Q: The target is viral cathepsin from Papilionoidea: MATSASELKRPFYDVNDAEALFEKFVKDFNKSYKDDADREKHYQAFIKSLHTINELNSRGGSATYGINQFADYTEDEHICCCMNKRSKC

The starting nanobody, numbered sequentially, is: QVQLVESGGGLVQPGRSLRLSCAASGYAIHEYTTAWYRQAPGKQRELVASIRISGKTIYADSVKGRFTISRDNGKNTVYLQMNSLKPEDTAVYYCNVGRNDYWGQGTQVTVSS

Backbone model:
Amino acid sequence: MATSASELKRPFYDVNDAEALFEKFVKDFNKSYKDDADREKHYQAFIKSLHTINELNSRGGSATYGINQFADYTEDEHICCCMNKRSKC
Amino acid sequence: QVQLVESGGGLVQPGRSLRLSCAASGYAIHEYTTAWYRQAPGKQRELVASIRISGKTIYADSVKGRFTISRDNGKNTVYLQMNSLKPEDTAVYYCNVGRNDYWGQGTQVTVSS
Repeated sequence: MATSASELKRPFYDVNDAEALFEKFVKDFNKSYKDDADREKHYQAFIKSLHTINELNSRGGSATYGINQFADYTEDEHICCCMNKRSKC
Repeated sequence: QVQLVESGGGLVQPGRSLRLSCAASGYAIHEYTTAWYRQAPGKQRELVASIRISGKTIYADSVKGRFTISRDNGKNTVYLQMNSLKPEDTAVYYCNVGRNDYWGQGTQVTVSS
């Protein structure tokens, strides 16, 4: 008997799919980047976020983690976001 | 345990070439995106080149046409071939794996006449 109706979808993001996942993320969240290097820097941040999400979801807690608007944020951008100091970045 | 060792830097005259190496251990380089970054004194670390799992390469505008990133899976090593070097390429060069925040000691490249 299939039990899919109530199965909570805890995403697992295969990094081999990261390029396609990133393209969808960019479209879904209307991202724009300054140039190729900026896009690639954010792509690398996005990959790190995928690994973090997979790790957190593997721990089995009550929370479910997934790609959100901050998935491409670099360390510098997290600092600016957390401190509400975007004008200083 | 993941380790990255950068090498190949040095002092060279403008217009010359250098090849940097990033030797990896503890993982297979073809399973991850690898990038070269550089940091000049007083500046933020900037992306120079990246090679994705798919083999796709990406370059900063300032190095396009002069630098080539490549990998040798048999030696588990990523390379940065730097041609037509300019004084503004002077920096410490770091390789980085997109999976984590491991950064080596870096290798100094100095371009001066």

A: Every structure and binding outcome here is computed rather than measured.

Q: What does I58V+G98A do to the nanobody?

A: Predicted affinity is much higher, and this variant becomes the parent. In CDR2, the smaller V58 keeps the packing against target D36 and E40. In CDR3, G98 only grazes the target, whereas A98 packs against its Q44 and I47, and binder N96 gains a hydrogen bond to target K48. The added methyl may fill space and steady the loop, though neither mutation is tested alone.

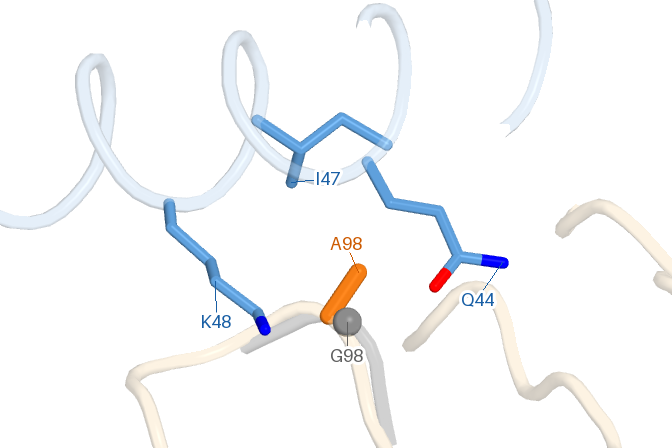
G98A beside target Q44, I47 and K48, with the old side chain gray, the new orange and target residues blue. The close-ups each come from a single predicted structure, whose polar contacts are dashed; the discussion ignores those that don't recur across predictions.

Q: And I29V+R99Y+D101E?

A: It is predicted to destabilize the complex greatly. Y99 packs on target K48 and H51, which R99 only brushes, but the pose shifts, and K48 loses its salt bridge from binder position 101 and its hydrogen bond from N96. Position 29 in CDR1 makes no steady contact either way.

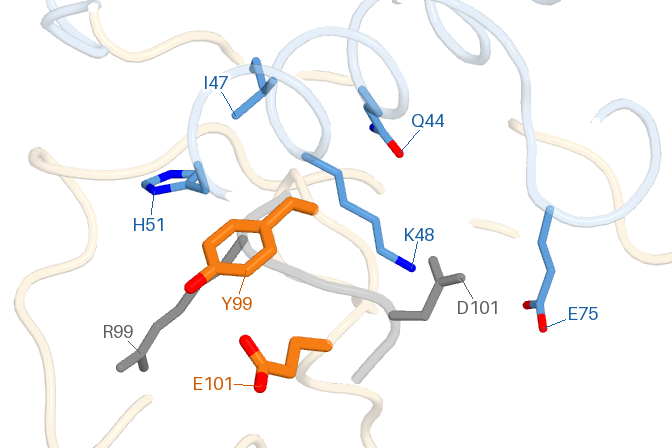
R99Y and D101E with target Q44, I47, K48, H51 and E75.

Q: How does Y59I+V97Y+D101K fare?

A: Predicted affinity is far lower, with no reliable pose. Binder Y59 and V97 hardly reach the target, while D101K puts a positive charge where an acid pairs with target K48. Repulsion is one possible cause.

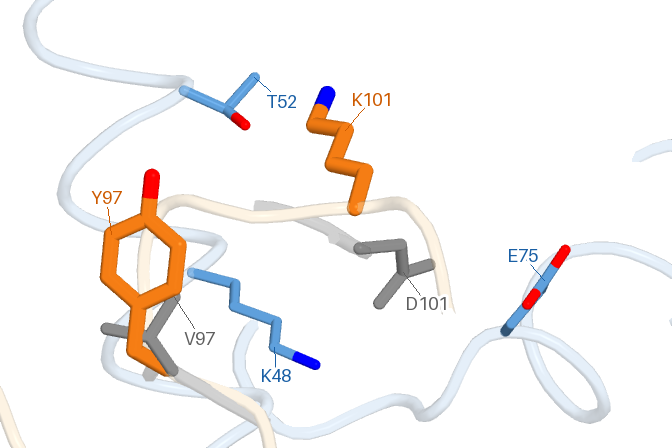
D101K and V97Y overlaid on the parent's pose, with target K48, T52 and E75.

Q: What about T34I+R99Y?

A: This is expected to reduce affinity sharply, and the binder's placement becomes uncertain. In the parent, T34 skims target Q44 and R99 skims target K48 and H51, so lost contacts explain little.

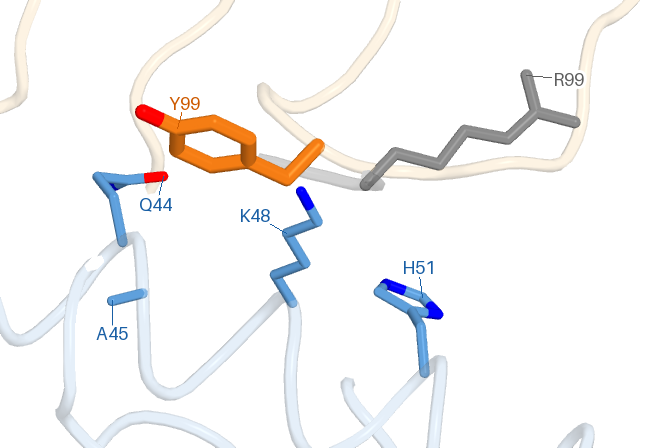
R99Y near target Q44, A45, K48 and H51.

Q: What happens with T34Q+R52K+R99K?

A: Predicted affinity is much lower, without a trustworthy pose. The parent's R52, in CDR2, forms salt bridges to target E19 and E40 and packs on target Y43. Lysine keeps the charge but lacks the broad guanidinium group that may span both acids. The other mutations could contribute too.

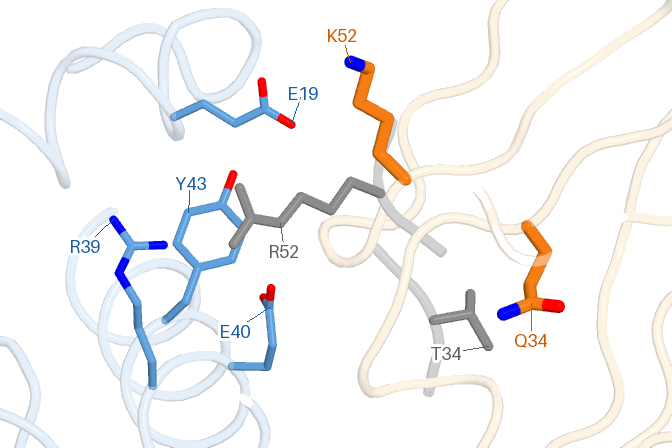
R52K and T34Q with target E19, R39, E40 and Y43.

Q: And I29V+R99Y without D101E?

A: This too is predicted to destabilize the complex severely, leaving no clear pose. The pair is thus unfavorable even with binder D101 retained, which the sparse contacts of I29 and R99 do not explain.

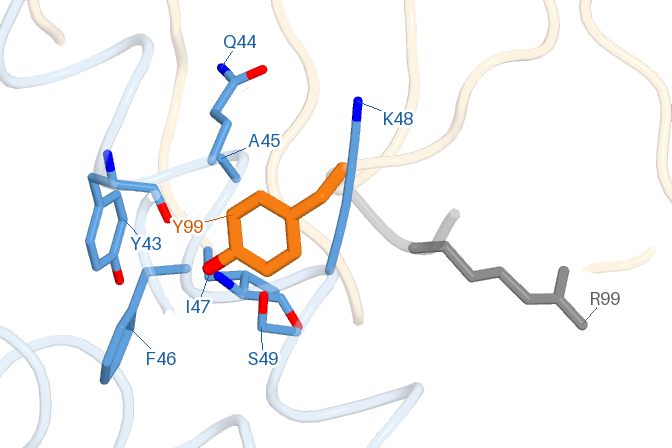
R99Y overlaid on the parent's pose, beside target Y43 through S49.

Q: What comes of A35M+S54V+N96E?

A: It is expected to reduce affinity greatly. M35 packs on target Q44, which alanine scarcely reaches, but binder Y37 loses its hydrogen bond there, perhaps through crowding. V54 cannot keep serine's hydrogen bond to target E19, and E96 loses the one to target K48, forming no salt bridge despite its charge.

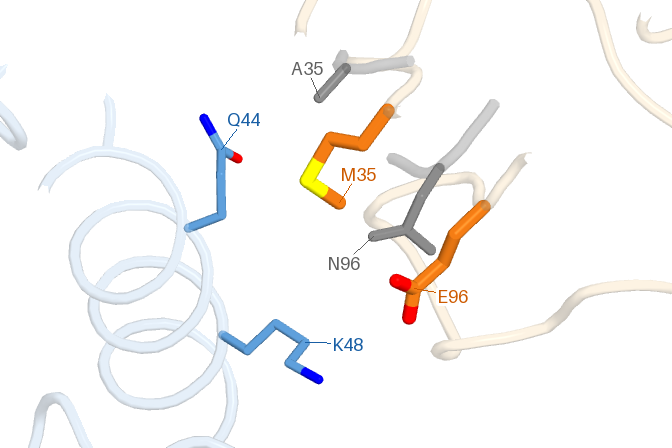
N96E and A35M with target Q44 and K48.

Q: How about T34I+S54A+V58F?

A: Predicted affinity is lower. F58 adds target A37 to the packing on D36 and E40, but binder L47 loses A37, so the ring may just displace a neighbor. A54 gives up the hydrogen bond to target E19, and I34 makes no steady contact.

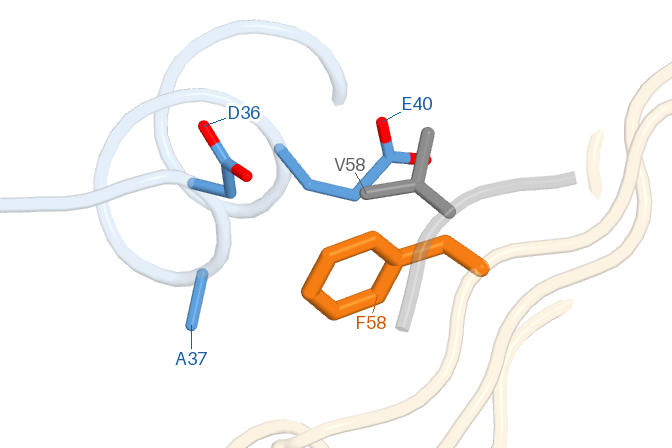
V58F with target D36, A37 and E40.

Q: What does S50R+V58S+A98Q do?

A: It is predicted to destabilize the complex strongly, and no convincing pose emerges. The parent's S50 hydrogen-bonds to target E40 and Q44, and arginine may be too large for that spot. The variant also replaces two nonpolar packing residues, V58 and A98, with polar ones.

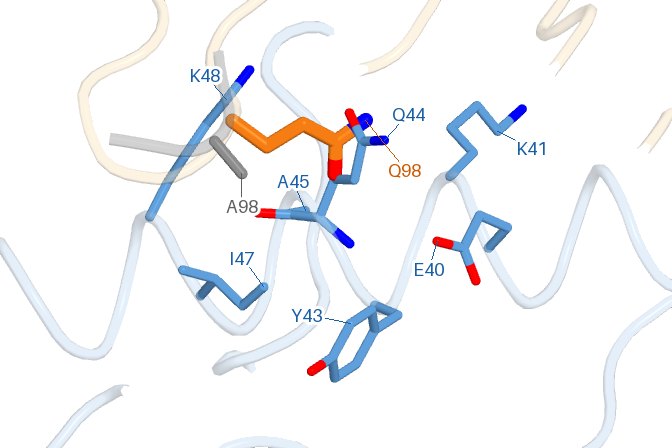
A98Q overlaid on the parent's pose, with target residues including Q44, I47 and K48.

Q: And T33M+V97W+R99L?

A: Predicted affinity is lower. M33 extends threonine's packing on target Q44 to E40, Y43 and I47, and L99 also reaches I47, while W97 finds no steady contact. However, binder Y32 leaves target H51, and N96 switches its hydrogen bond from target K48 to Q44. The extra packing apparently does not compensate.

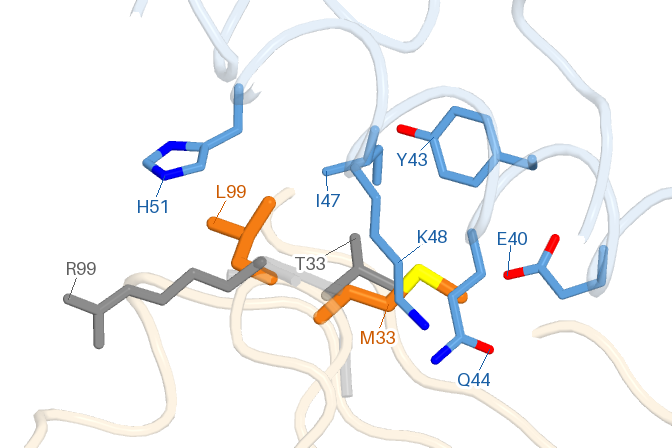
T33M and R99L with target E40, Y43, Q44, I47, K48 and H51.

Q: What about S50R+D101E?

A: A large reduction in affinity is expected, with the pose unresolved. Arginine might seem suited to target E40, and glutamate keeps the charge facing target K48, but both are longer than the residues they replace, so fit may be the problem.

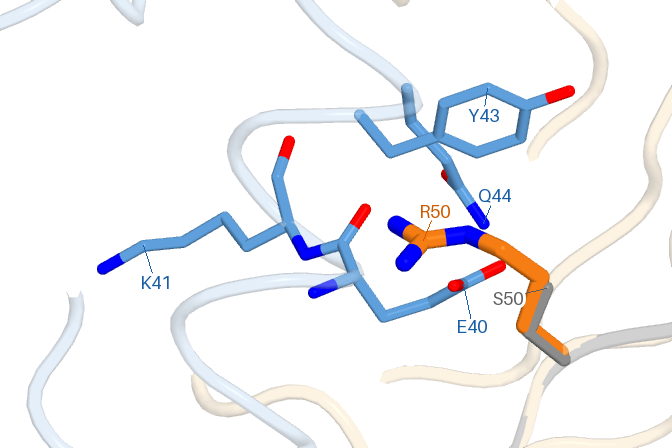
S50R overlaid on the parent's pose, with target E40, K41, Y43 and Q44.

Q: How does R52F+Y59K fare?

A: Predicted affinity is far lower, and the model cannot place the binder reliably. Phenylalanine could pack on target Y43 but cannot form arginine's salt bridges to target E19 and E40. Binder Y59 only grazes target D36, making R52F the likelier cause.

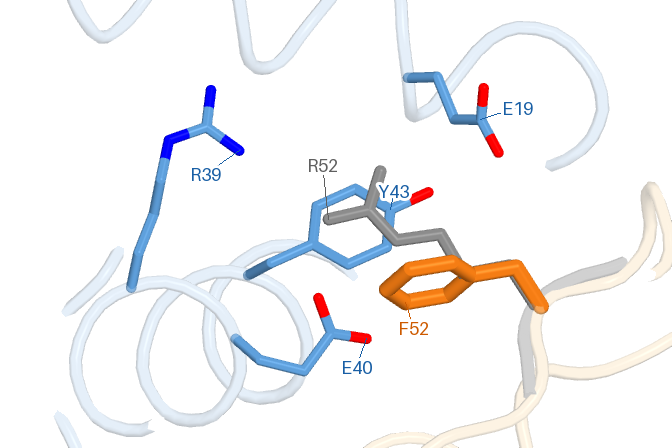
R52F overlaid on the parent's pose, with target E19, R39, E40 and Y43.

Q: And T33W+R52P+R99M?

A: It is predicted to destabilize the complex greatly, with no dependable pose. Proline removes the same salt bridges and may distort CDR2, while tryptophan may crowd target Q44, where the small T33 packs.

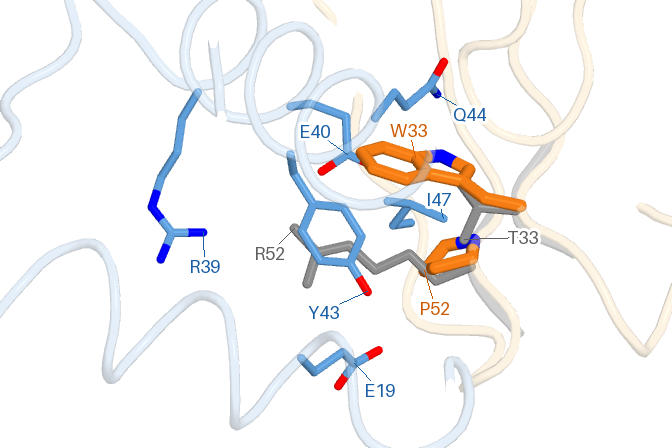
R52P and T33W overlaid on the parent's pose, with target E19, R39, E40, Y43, Q44 and I47.

Q: What happens with Y32K+S50V+S54Q?

A: Predicted affinity is much lower, and the pose is again uncertain. The variant removes the ring that packs on target H51, the hydroxyl bonding to target E40 and Q44, and the serine bonding to target E19. Their shares cannot be separated.

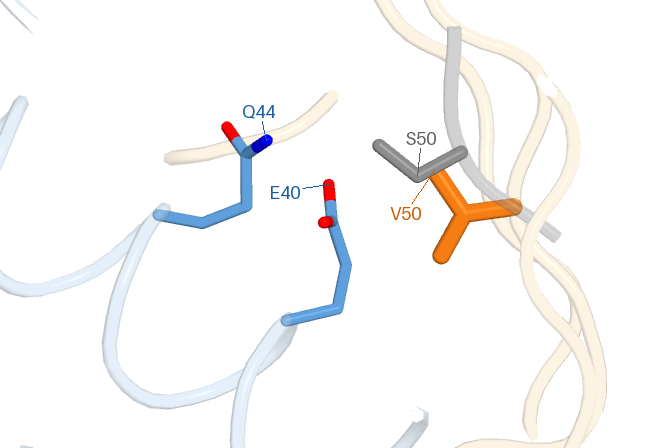
S50V with target E40 and Q44.

Q: What about R52N+S54N?

A: It is expected to reduce affinity sharply, and no pose is well supported. Both mutations alter partners of target E19. Asparagine can hydrogen-bond, but at position 52 it lacks arginine's reach and charge.

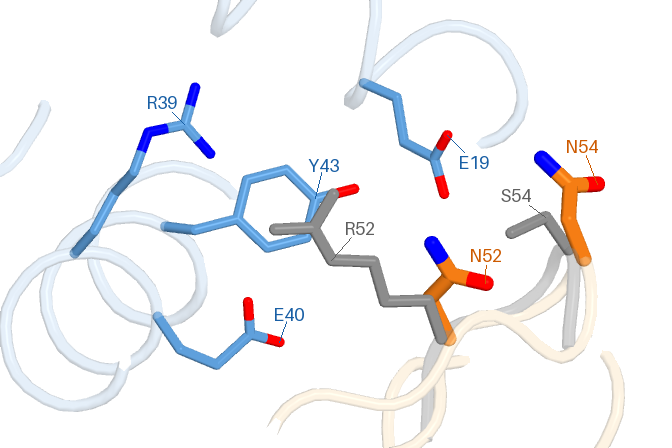
R52N and S54N overlaid on the parent's pose, with target E19, R39, E40 and Y43.

Q: And S54R+D101G?

A: Predicted affinity is about unchanged, and the parent stays. R54 trades the hydrogen bond to target E19 for one to the backbone of target N16. G101 loses the salt bridge to target K48 but also removes an acid near target E75. These effects may cancel, so neither original contact looks indispensable.

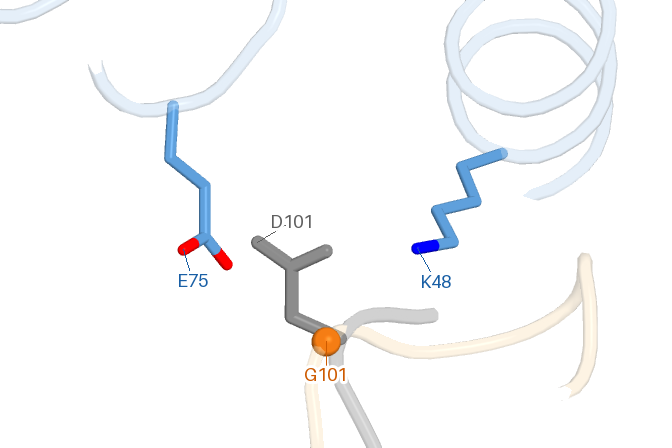
D101G with target K48 and E75.

Q: How does I29V+T34V+R99Y do?

A: It is predicted to destabilize the complex severely, with no credible pose. T34V, at a position barely reaching target Q44, does not rescue I29V+R99Y, and the contacts offer no explanation.

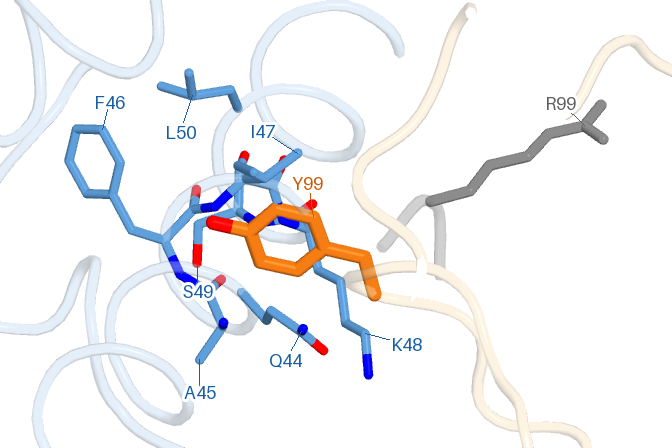
R99Y overlaid on the parent's pose, beside target Q44 through L50.

Q: What about T34I+R99Y+N100P?

A: Predicted affinity is higher, and this becomes the parent. Y99 packs on target H51 while binder Y32 leaves it. Binder Y37 gains packing on target K41 and D101 on target K48, although N96 loses its hydrogen bond to K48 and A98 its contact with target I47. Since T34I+R99Y alone is expected to reduce affinity sharply, N100P makes the difference. Neither I34 nor P100 steadily touches the target, so proline may act by shaping CDR3 to position Y99.

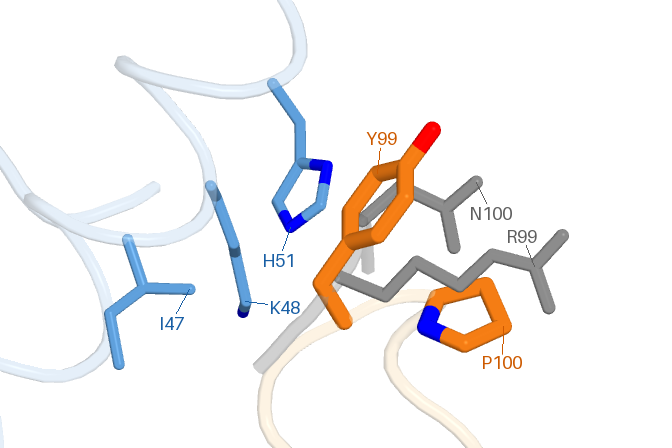
R99Y and N100P with target I47, K48 and H51.

Q: And S50L+A98V+Y99K?

A: Against the new parent, predicted affinity is far lower, with no reliable pose. Leucine cannot keep the S50 hydrogen bond to target E40, valine adds bulk against target Q44, and lysine replaces the ring on target H51 with a positive charge near target K48.

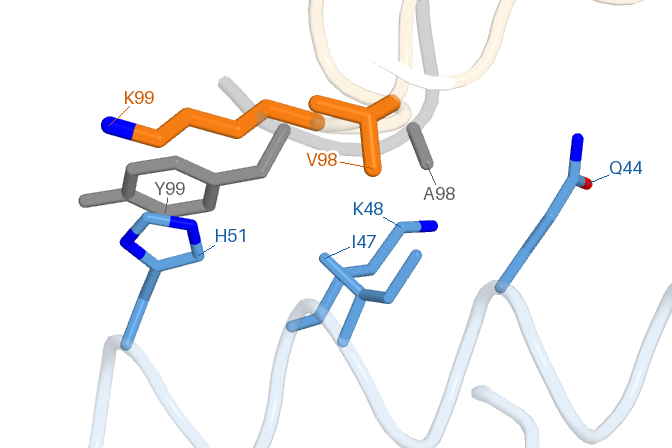
Y99K and A98V overlaid on the parent's pose, with target Q44, I47, K48 and H51.

Q: Which design is best overall?

A: It carries T34I+I58V+G98A+R99Y+N100P. Its predicted affinity is much higher than the starting nanobody's, and the modelled interface is moderately confident.

Its sequence is: QVQLVESGGGLVQPGRSLRLSCAASGYAIHEYTIAWYRQAPGKQRELVASIRISGKTVYADSVKGRFTISRDNGKNTVYLQMNSLKPEDTAVYYCNVAYPDYWGQGTQVTVSS

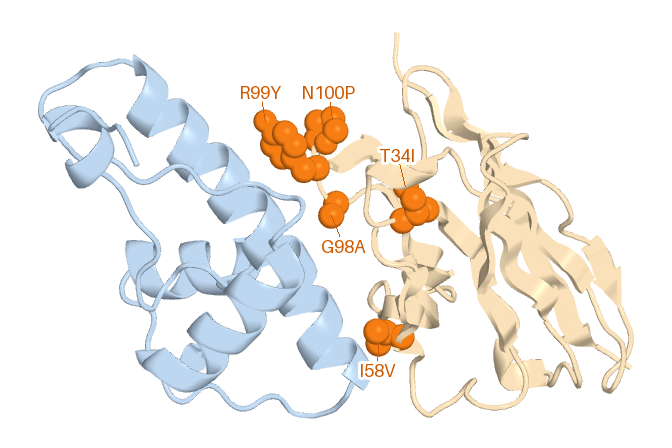
The final complex, target pale blue and binder pale orange, with mutated side chains as orange spheres.

Q: What does this target want from a binder?

A: The predictions favor arginine at binder position 52, bridging target E19 and E40, and a small hydroxyl at 50, bonding to E40. Every variant replacing either has much lower predicted affinity, though each carries other mutations. They also favor compact nonpolar residues, V58 on target D36 and E40 and A98 on target Q44, and tyrosine at 99 on target H51, but only alongside P100 among the variants tried.

The framework contributes too: Y37 meets target K41 and Q44, L47 packs on target A37, E40 and K41, and K64 pairs with target D36. Binder S54 and D101 supply polar contacts that appear more negotiable. The predictions argue against extra bulk at binder positions 33, 35, 50 and 58, against going larger than alanine at 98, and against a positive charge at 101 facing target K48, although all these come from combined mutations.